# Changes to a nanobody against KWG Leptospira

The nanobody covered a surface of short strands and loops on KWG Leptospira, a protein from an unclassified Chryseobacterium. Aromatic and aliphatic side chains lay there among lysines, alongside backbone groups open to hydrogen bonding.

Target sequence: MPSFGMVEKEKEIIPIKYDGIGRFFGEGLVPAKVNEKWGFIDKKGKEVLPFKYDFAYKFSSGLACVEIDKKRGFIDKTGKVVIPIIYDETGAIFDNDEMEVEKDGRKFYIDKTGKEIE

Starting nanobody (VHH, 120 residues): QVQLVESGGGLVQAGGSLRLSCAASGSVSNILAAGWYRQAPGKQREVVATSLTLTITEYADSVKGRFTISRDNDKNTVDLQMNNLKPEDTADYYCRAIILLPGDEVNDYWGQGTQVTVSS

Modelled complex:
């Protein structure tokens, strides 16, 4: 099935700058992309957190997963990094205040402060 | 049900002006972002102007200084003022909007298009 948005191999696709807004608000904010970087806007469309992440997920329980250079971490609603952006894989939402992450081939659980759970 | 309806297209002489208007109708809580796109015959659709946030706008290089995008969230409209029009501006123009619906869902909508023809 050809997906639309594809073009002939000889021509470059001009990116549609508008395909980067999340489908659902989380805690009054939604991820949005400007110039290939994600940030967050409010329900009036006002920039709240700057457009500097390679990916961003919606806020849940006061935190949002963000990605820089293929590493993931978590920020709060002021943009402060709460869980360092060092993980190769994470989930997006904590379950019972826990999340399985992967760093350097090792999988383990962390809490919402980023401390490993035994 | 949300619909985007464009108006204001037509035939105009080179050097002239047109104002395109796009109205969002239906259950609309806010317009979060919006843009105008165009497609000339035989060419790919291209971005002309975007209102990416309330304060961030962007324009294609070919229209900078001549076109101005504006929006009115109270009226749920997005307009494109086109000045000093050139024959190469001839195209179908499409409104696109990212809309906040009641219930905090966000959806992407396209209008049906309006034709602009600029004669020499």

All structures and outcomes described here were computed, and none was verified by experiment. Residues are numbered sequentially along each chain, without an antibody numbering scheme. Every change was to the binder, and each mutant was built on and compared with the best design so far, called the reference.

## Val28→Ile/Leu100→Glu

Val28 in CDR1 had no steady contact with the target, while Leu100 in CDR3 rested against target Phe25 and Lys43. The calculation favored the mutant, which became the reference.

Glu100 kept the leucine's packing and added a salt bridge to target Lys43, whereas Ile28 stayed off the interface. The binder shifted, bringing its Asn30, Thr50 and Leu52 against target Lys43, Ile16 and Asp19, respectively. Glutamate plausibly suited this site because its methylenes can pack while its carboxylate pairs with lysine, but neither change was tested alone.

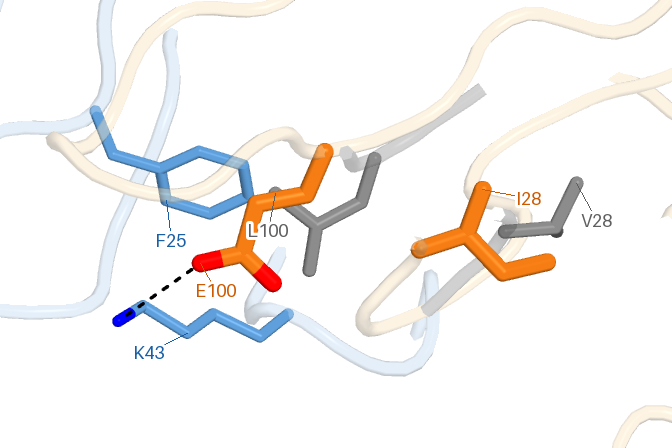
Leu100→Glu and Val28→Ile are shown with target Phe25 and Lys43, with old side chains in gray, new ones in orange and target residues in blue. Each close-up shows one of several predicted models, with close polar atoms joined by dashes; the discussion ignores those that don't recur across predictions.

## Leu32→Ile/Ala33→Tyr/Leu54→Glu

In CDR1, Leu32 lay against target Ile21, Phe25 and Lys43, and Ala33 grazed target Ile16 and Ile21. Leu54 in CDR2 covered target Lys44, Gly45 and Lys46, sharing a backbone hydrogen bond with the glycine. The modelled interaction became much stronger, and all three changes were carried forward.

Tyr33 packed against target Lys17 and Tyr18 and hydrogen-bonded to the Lys17 backbone. Ile32 retained only target Phe25, and Glu54 had no lasting partner. In the shifted pose, binder Leu52 met target Lys17, binder Thr53 met target Gly45, and binder Arg96 bonded to the backbone of target Tyr18. The packing gained in the previous shift disappeared. The tyrosine's greater reach may have outweighed the losses, although the gain belonged to the three changes together.

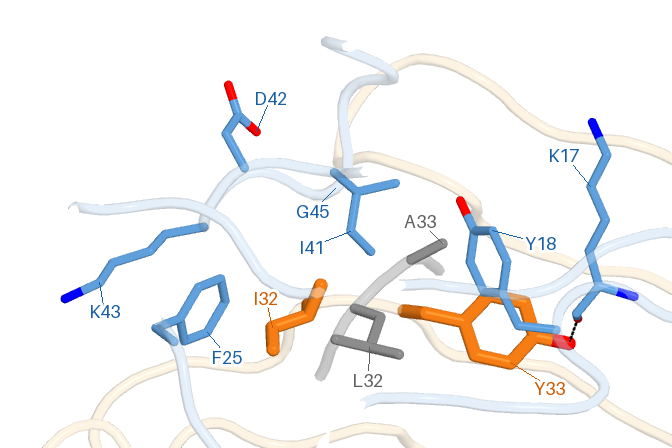
Leu32→Ile and Ala33→Tyr appear among target residues including Lys17, Tyr18, Phe25 and Lys43.

## Ile32→Tyr/Leu52→Tyr

Ile32 sat against target Phe25, and Leu52 in CDR2 against target Lys17. Putting tyrosine at both positions was expected to reduce affinity greatly, so the reference was kept.

The mutant could not be placed reliably on the target, leaving no new contacts to interpret. Either ring may have been too bulky for a space that had held an aliphatic side chain.

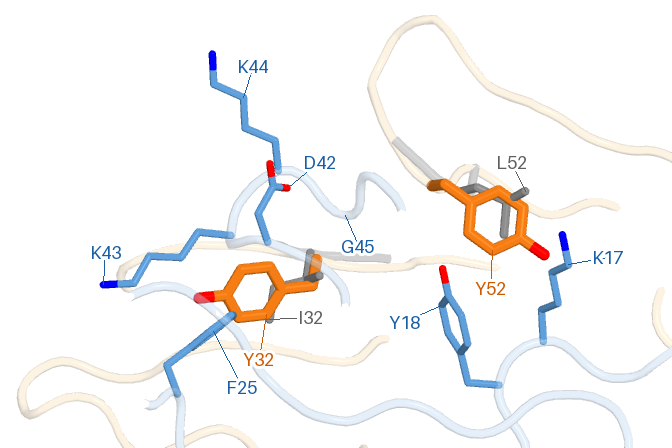
Ile32→Tyr and Leu52→Tyr are laid onto the reference pose near target Lys17, Tyr18, Phe25 and Lys43.

## Ile32→Asn/Asp104→Gln

Both original residues touched target Phe25. Asp104 in CDR3 also made a backbone hydrogen bond with it and a salt bridge with target Lys43. This pair of changes was strongly disfavored by the calculation and was dropped.

No dependable binding arrangement emerged. Asparagine would put a polar amide against the phenyl ring, and glutamine would remove the charge facing the lysine, so either could have contributed.

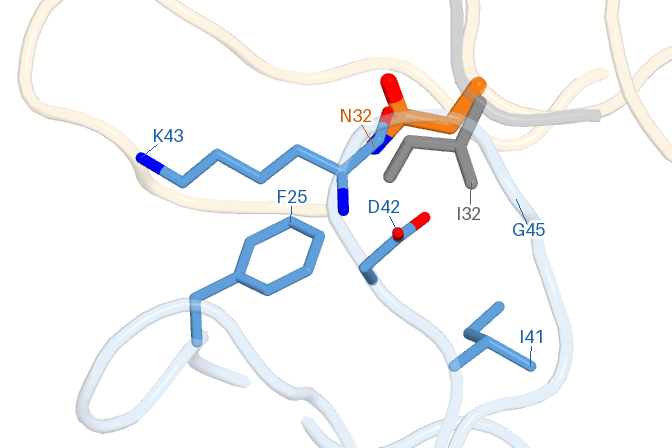
Ile32→Asn is overlaid on the reference pose beside target Phe25, Ile41 and Lys43.

## Arg96→Tyr

Arg96 in CDR3 donated a hydrogen bond to the backbone of target Tyr18. With tyrosine there, the modelled interaction grew far weaker, and arginine was retained.

The mutant's position on the target was uncertain. A rigid phenol probably could not reproduce the way a long, flexible arginine presents its donors to a backbone carbonyl.

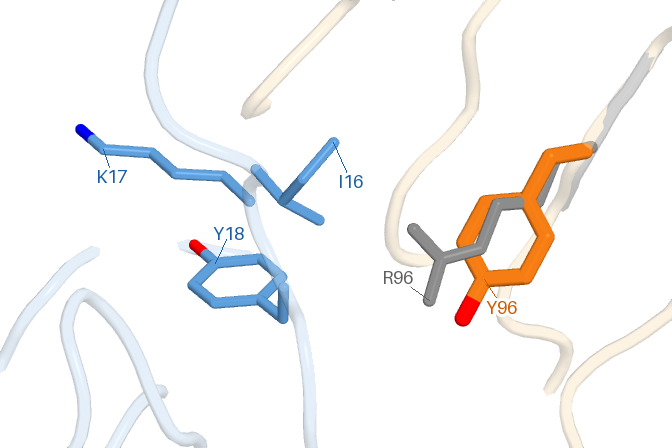
Arg96→Tyr is superimposed on the reference pose with target Ile16, Lys17 and Tyr18.

## Tyr33→Pro

Tyr33 lay along target Lys17 and Tyr18 and bonded to the Lys17 backbone. A large loss of affinity was predicted for proline, and the change was not kept.

No trustworthy complex was obtained. Proline lacks both the reach and the hydroxyl of tyrosine, and its constrained backbone may also have distorted the end of CDR1.

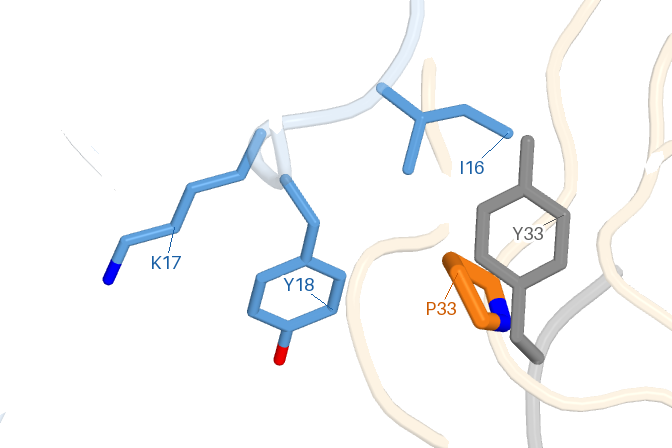
Tyr33→Pro is shown next to target Ile16, Lys17 and Tyr18.

## Tyr59→Asp

Tyr59 in CDR2 only brushed target Ile14. The calculation heavily disfavored aspartate, leaving the reference as it was.

The mutant had no well-defined pose, which the loss of so slight a contact did not explain. The ring may have supported the nanobody's own structure.

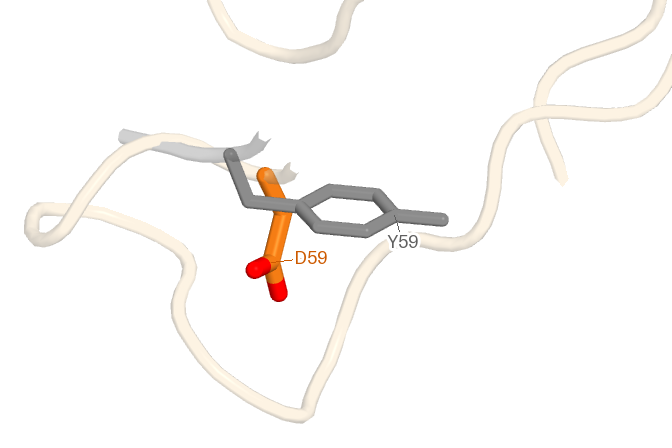
Tyr59→Asp is laid onto the reference pose, with no target residue close enough to draw.

## Ile32→Asp

Ile32 made a nonpolar contact with target Phe25. Aspartate was expected to lower affinity sharply, and isoleucine stayed.

The binding geometry was left unresolved. Because this change stood alone, it showed that position 32 was sensitive in its own right, probably because a carboxylate is costly to strip of water against a phenyl ring.

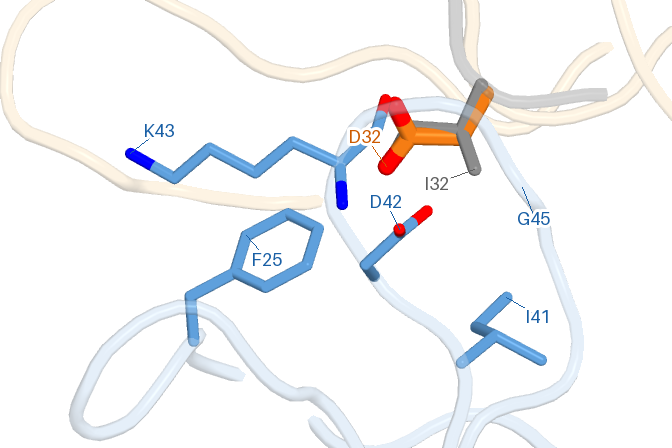
Ile32→Asp is placed on the reference pose near target Phe25, Ile41, Asp42 and Lys43.

## Ile98→Met

Ile98 in CDR3 nestled against target Tyr18 and Ile21. Methionine made the modelled interaction much weaker and was discarded.

No reliable pose was found, even though the side chain remained hydrophobic. This patch may have needed the compact, branched shape of isoleucine, which a longer and more flexible chain would not supply.

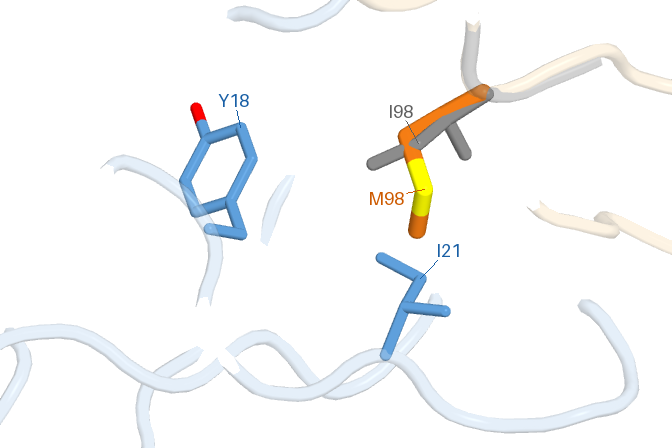
Ile98→Met is overlaid on the reference pose with target Tyr18 and Ile21.

## Ile32→Leu/Glu58→Tyr/Asp104→Glu

Ile32 contacted target Phe25, Glu58 in CDR2 skimmed target Lys17, and Asp104 engaged target Phe25 and Lys43. The combination was strongly disfavored by the calculation and went no further.

The mutant's contacts could not be established. Leucine had been compatible with a bound pose in earlier designs, and glutamate preserved the charge at position 104. Altered side-chain geometry or the new ring at position 58 could have mattered, but their effects were not separable here.

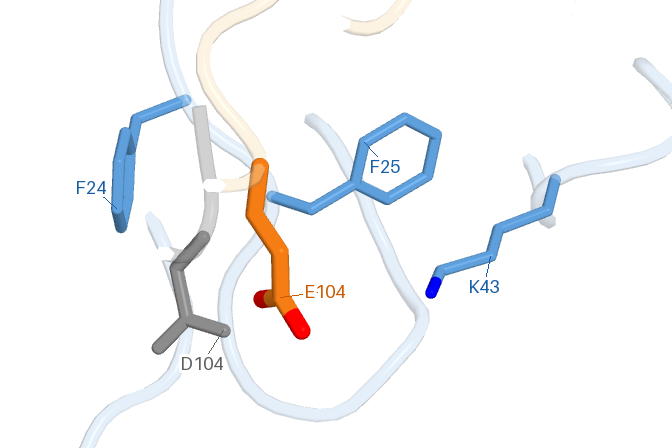
Asp104→Glu appears with target Phe24, Phe25 and Lys43.

## Ile32→Arg/Tyr33→His/Glu100→Pro

Ile32 and Glu100 both leaned on target Phe25, with Glu100 also paired to target Lys43, while Tyr33 held target Lys17 and Tyr18. Predicted affinity fell steeply, and the reference stood.

No credible placement resulted. Arginine would bring positive charge near target Lys43 just as proline removed one of that lysine's acidic partners, and histidine would reach less far than tyrosine. Any of these could have been responsible.

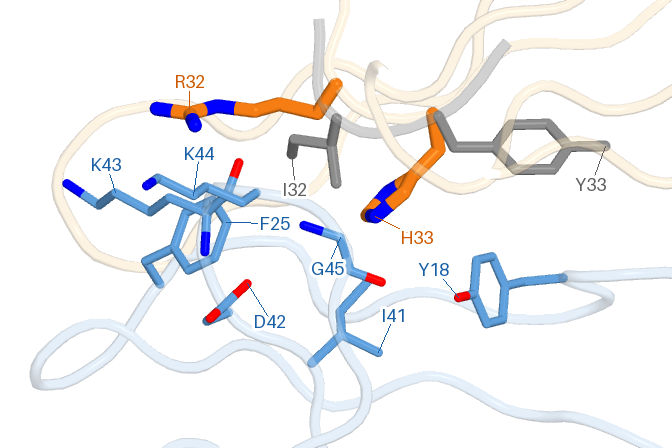
Ile32→Arg and Tyr33→His are superimposed on the reference pose near target Tyr18, Phe25 and Lys43.

## Tyr33→Ile

Tyr33 combined packing against target Lys17 and Tyr18 with a hydrogen bond to the target backbone. Isoleucine was expected to reduce affinity and was not adopted.

Ile33 touched target Ile16 and Tyr18, but the hydrogen bond was gone. As the pose moved, binder Tyr37 reached target Ile14, binder Arg96 traded its bond to target Tyr18 for packing against target Ile16, and binder Ile98 left target Tyr18. Hydrophobic bulk apparently replaced only part of what tyrosine provided.

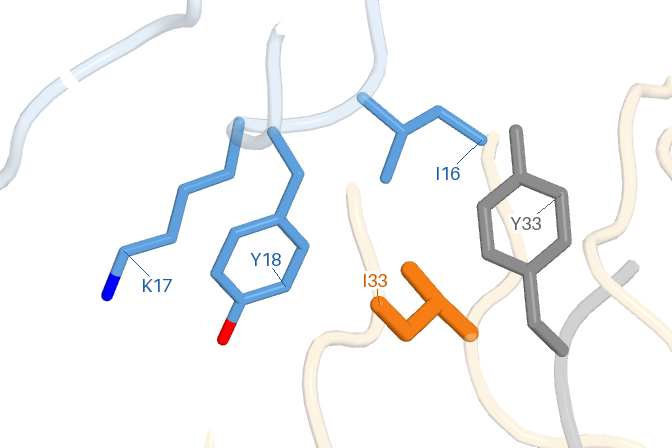
Tyr33→Ile is shown beside target Ile16, Lys17 and Tyr18.

## Glu58→Gly/Tyr59→Phe

Glu58 and Tyr59 made only glancing contact with target Lys17 and Ile14, respectively. The modelled interaction weakened greatly, and neither change was kept.

Gly58 and Phe59 both grazed target Pro15, and Phe59 also grazed target Ile13. The binder moved so that its Val47 and Thr50 met target Pro15, with Thr50 bonding to the backbone of target Ile16. It lost the Tyr33 hydrogen bond and the Leu52 packing at target Lys17, along with the Thr53 contact at target Gly45. The new contacts seem to have been a poor exchange for the old.

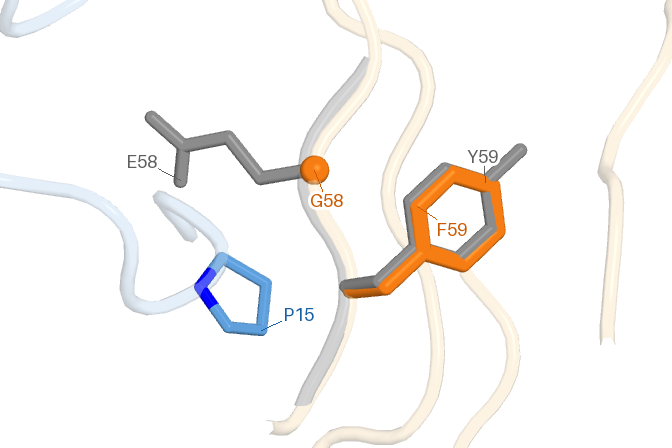
Tyr59→Phe and Glu58→Gly are shown near target Pro15, with the old binder laid onto the new pose.

## Ser29→Val

Ser29 in CDR1 had no persistent partner on the target. Valine was expected to enhance affinity, and this mutant became the reference.

Val29 made no steady contact either, so the interface did not explain the gain. An effect on the conformation of CDR1 was one possibility.

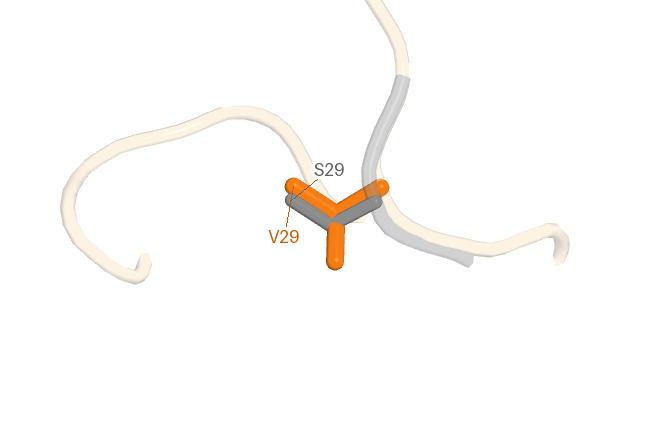
Ser29→Val is shown with no target residue near enough to draw.

## Asn30→Tyr/Ile32→Val/Tyr59→Val

Asn30 in CDR1 hydrogen-bonded to the backbone of target Lys43, Ile32 rested on target Phe25, and Tyr59 lightly touched target Ile14. The calculation disfavored this mutant by a wide margin, and it was set aside.

Its pose was too uncertain to read. Loss of the asparagine's amide, a shorter side chain at position 32 and removal of the ring at position 59 were all possible causes.

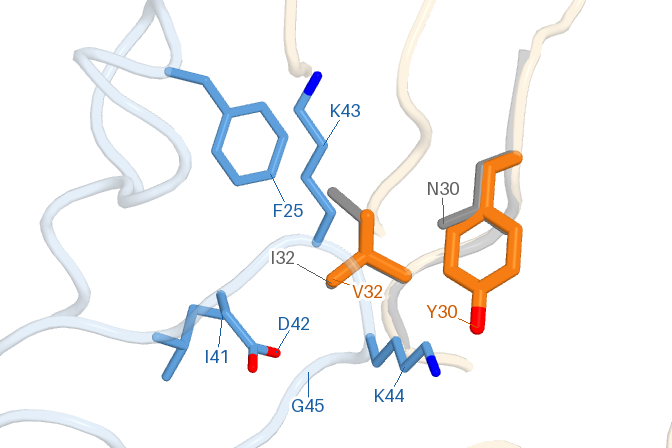
Ile32→Val and Asn30→Tyr are laid onto the reference pose near target Phe25, Lys43 and Lys44.

## Glu58→Tyr

In the current reference, Glu58 just reached target Ile14. Tyrosine was predicted to reduce affinity substantially, so glutamate remained.

Tyr58 settled against target Pro15, and the pose shifted, moving binder Leu52 from target Lys17 to Ile16. Binder Tyr33 lost its bond to target Lys17, and binder Thr53 left target Gly45. The same losses had accompanied Glu58→Gly/Tyr59→Phe, suggesting that changes at this edge could draw the binder out of a better alignment.

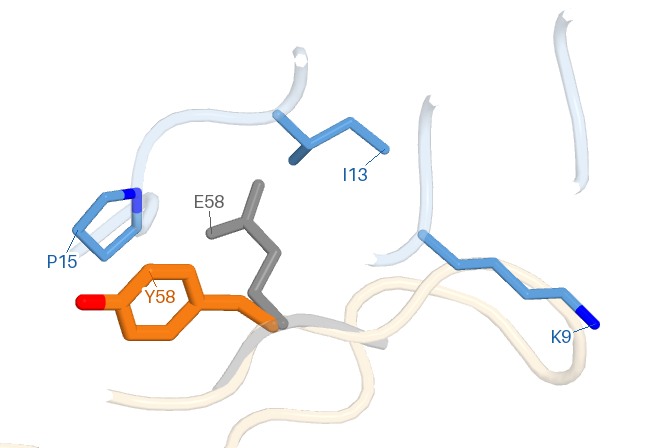
Glu58→Tyr appears with target Lys9, Ile13 and Pro15, with the old binder laid onto the new pose.

## Thr53→Asp/Asp104→Val

Thr53 in CDR2 lay on target Gly45. Asp104 had packing and a backbone hydrogen bond with target Phe25, plus a salt bridge with target Lys43. The modelled interaction became far weaker, and the reference was unchanged.

Asp53 touched target Lys44 instead, and Val104 kept only the backbone bond. Binder Ile32 gained target Lys43, and binder Leu52 moved from target Lys17 to Gly45. Binder Tyr33 lost its bond to target Lys17, and binder Val106 lost target Phe24. The missing salt bridge was a likely cost, though the change at position 53 may have shared the responsibility.

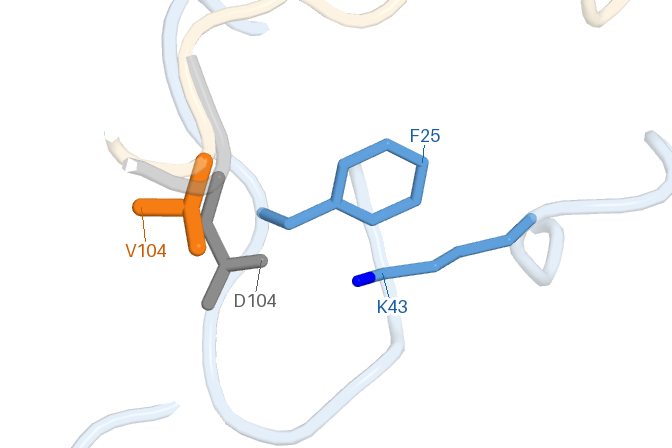
Asp104→Val is shown with target Phe25 and Lys43.

## Val28→Ile/Ser29→Val/Leu32→Ile/Ala33→Tyr/Leu54→Glu/Leu100→Glu

The best design overall carried these six changes. The calculation strongly favored it over the starting nanobody, and its interface was predicted with confidence.

Final sequence: QVQLVESGGGLVQAGGSLRLSCAASGSIVNIIYAGWYRQAPGKQREVVATSLTETITEYADSVKGRFTISRDNDKNTVDLQMNNLKPEDTADYYCRAIIELPGDEVNDYWGQGTQVTVSS

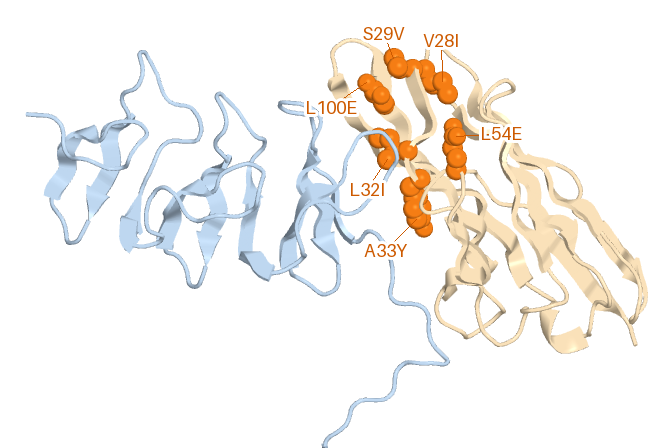
The whole final complex is shown with the target in pale blue, the binder in pale orange and the side chains that differ from the start as orange spheres.

## What the predictions favored on this target

Around target Phe25 and Lys43, the predictions favored nonpolar packing combined with negative charge. Binder Ile32 and Val106 lay against the ring, while binder Glu100 and Asp104 touched it and formed salt bridges with the lysine. Binder Asn30 bonded to that lysine's backbone, and the backbones of binder Asp104 and Val106 paired with those of target Phe25 and Arg23, respectively.

Around target Lys17, Tyr18 and Ile21, they favored side chains able to reach the backbone, namely tyrosine at binder position 33 and arginine at 96, together with a branched isoleucine at 98. Binder Val47, Leu52, Thr53 and Glu105 completed the footprint on target Ile14, Lys17, Gly45 and Phe24, respectively.

Single changes argued against aspartate at binder position 32 or 59, proline or isoleucine at 33, tyrosine at 58 or 96, and methionine at 98. Every replacement of Asp104 was also disfavored, though always alongside other changes. Light contact did not mean that a position was free to vary, and the predictions favored leaving binder Glu58 and Tyr59 in place.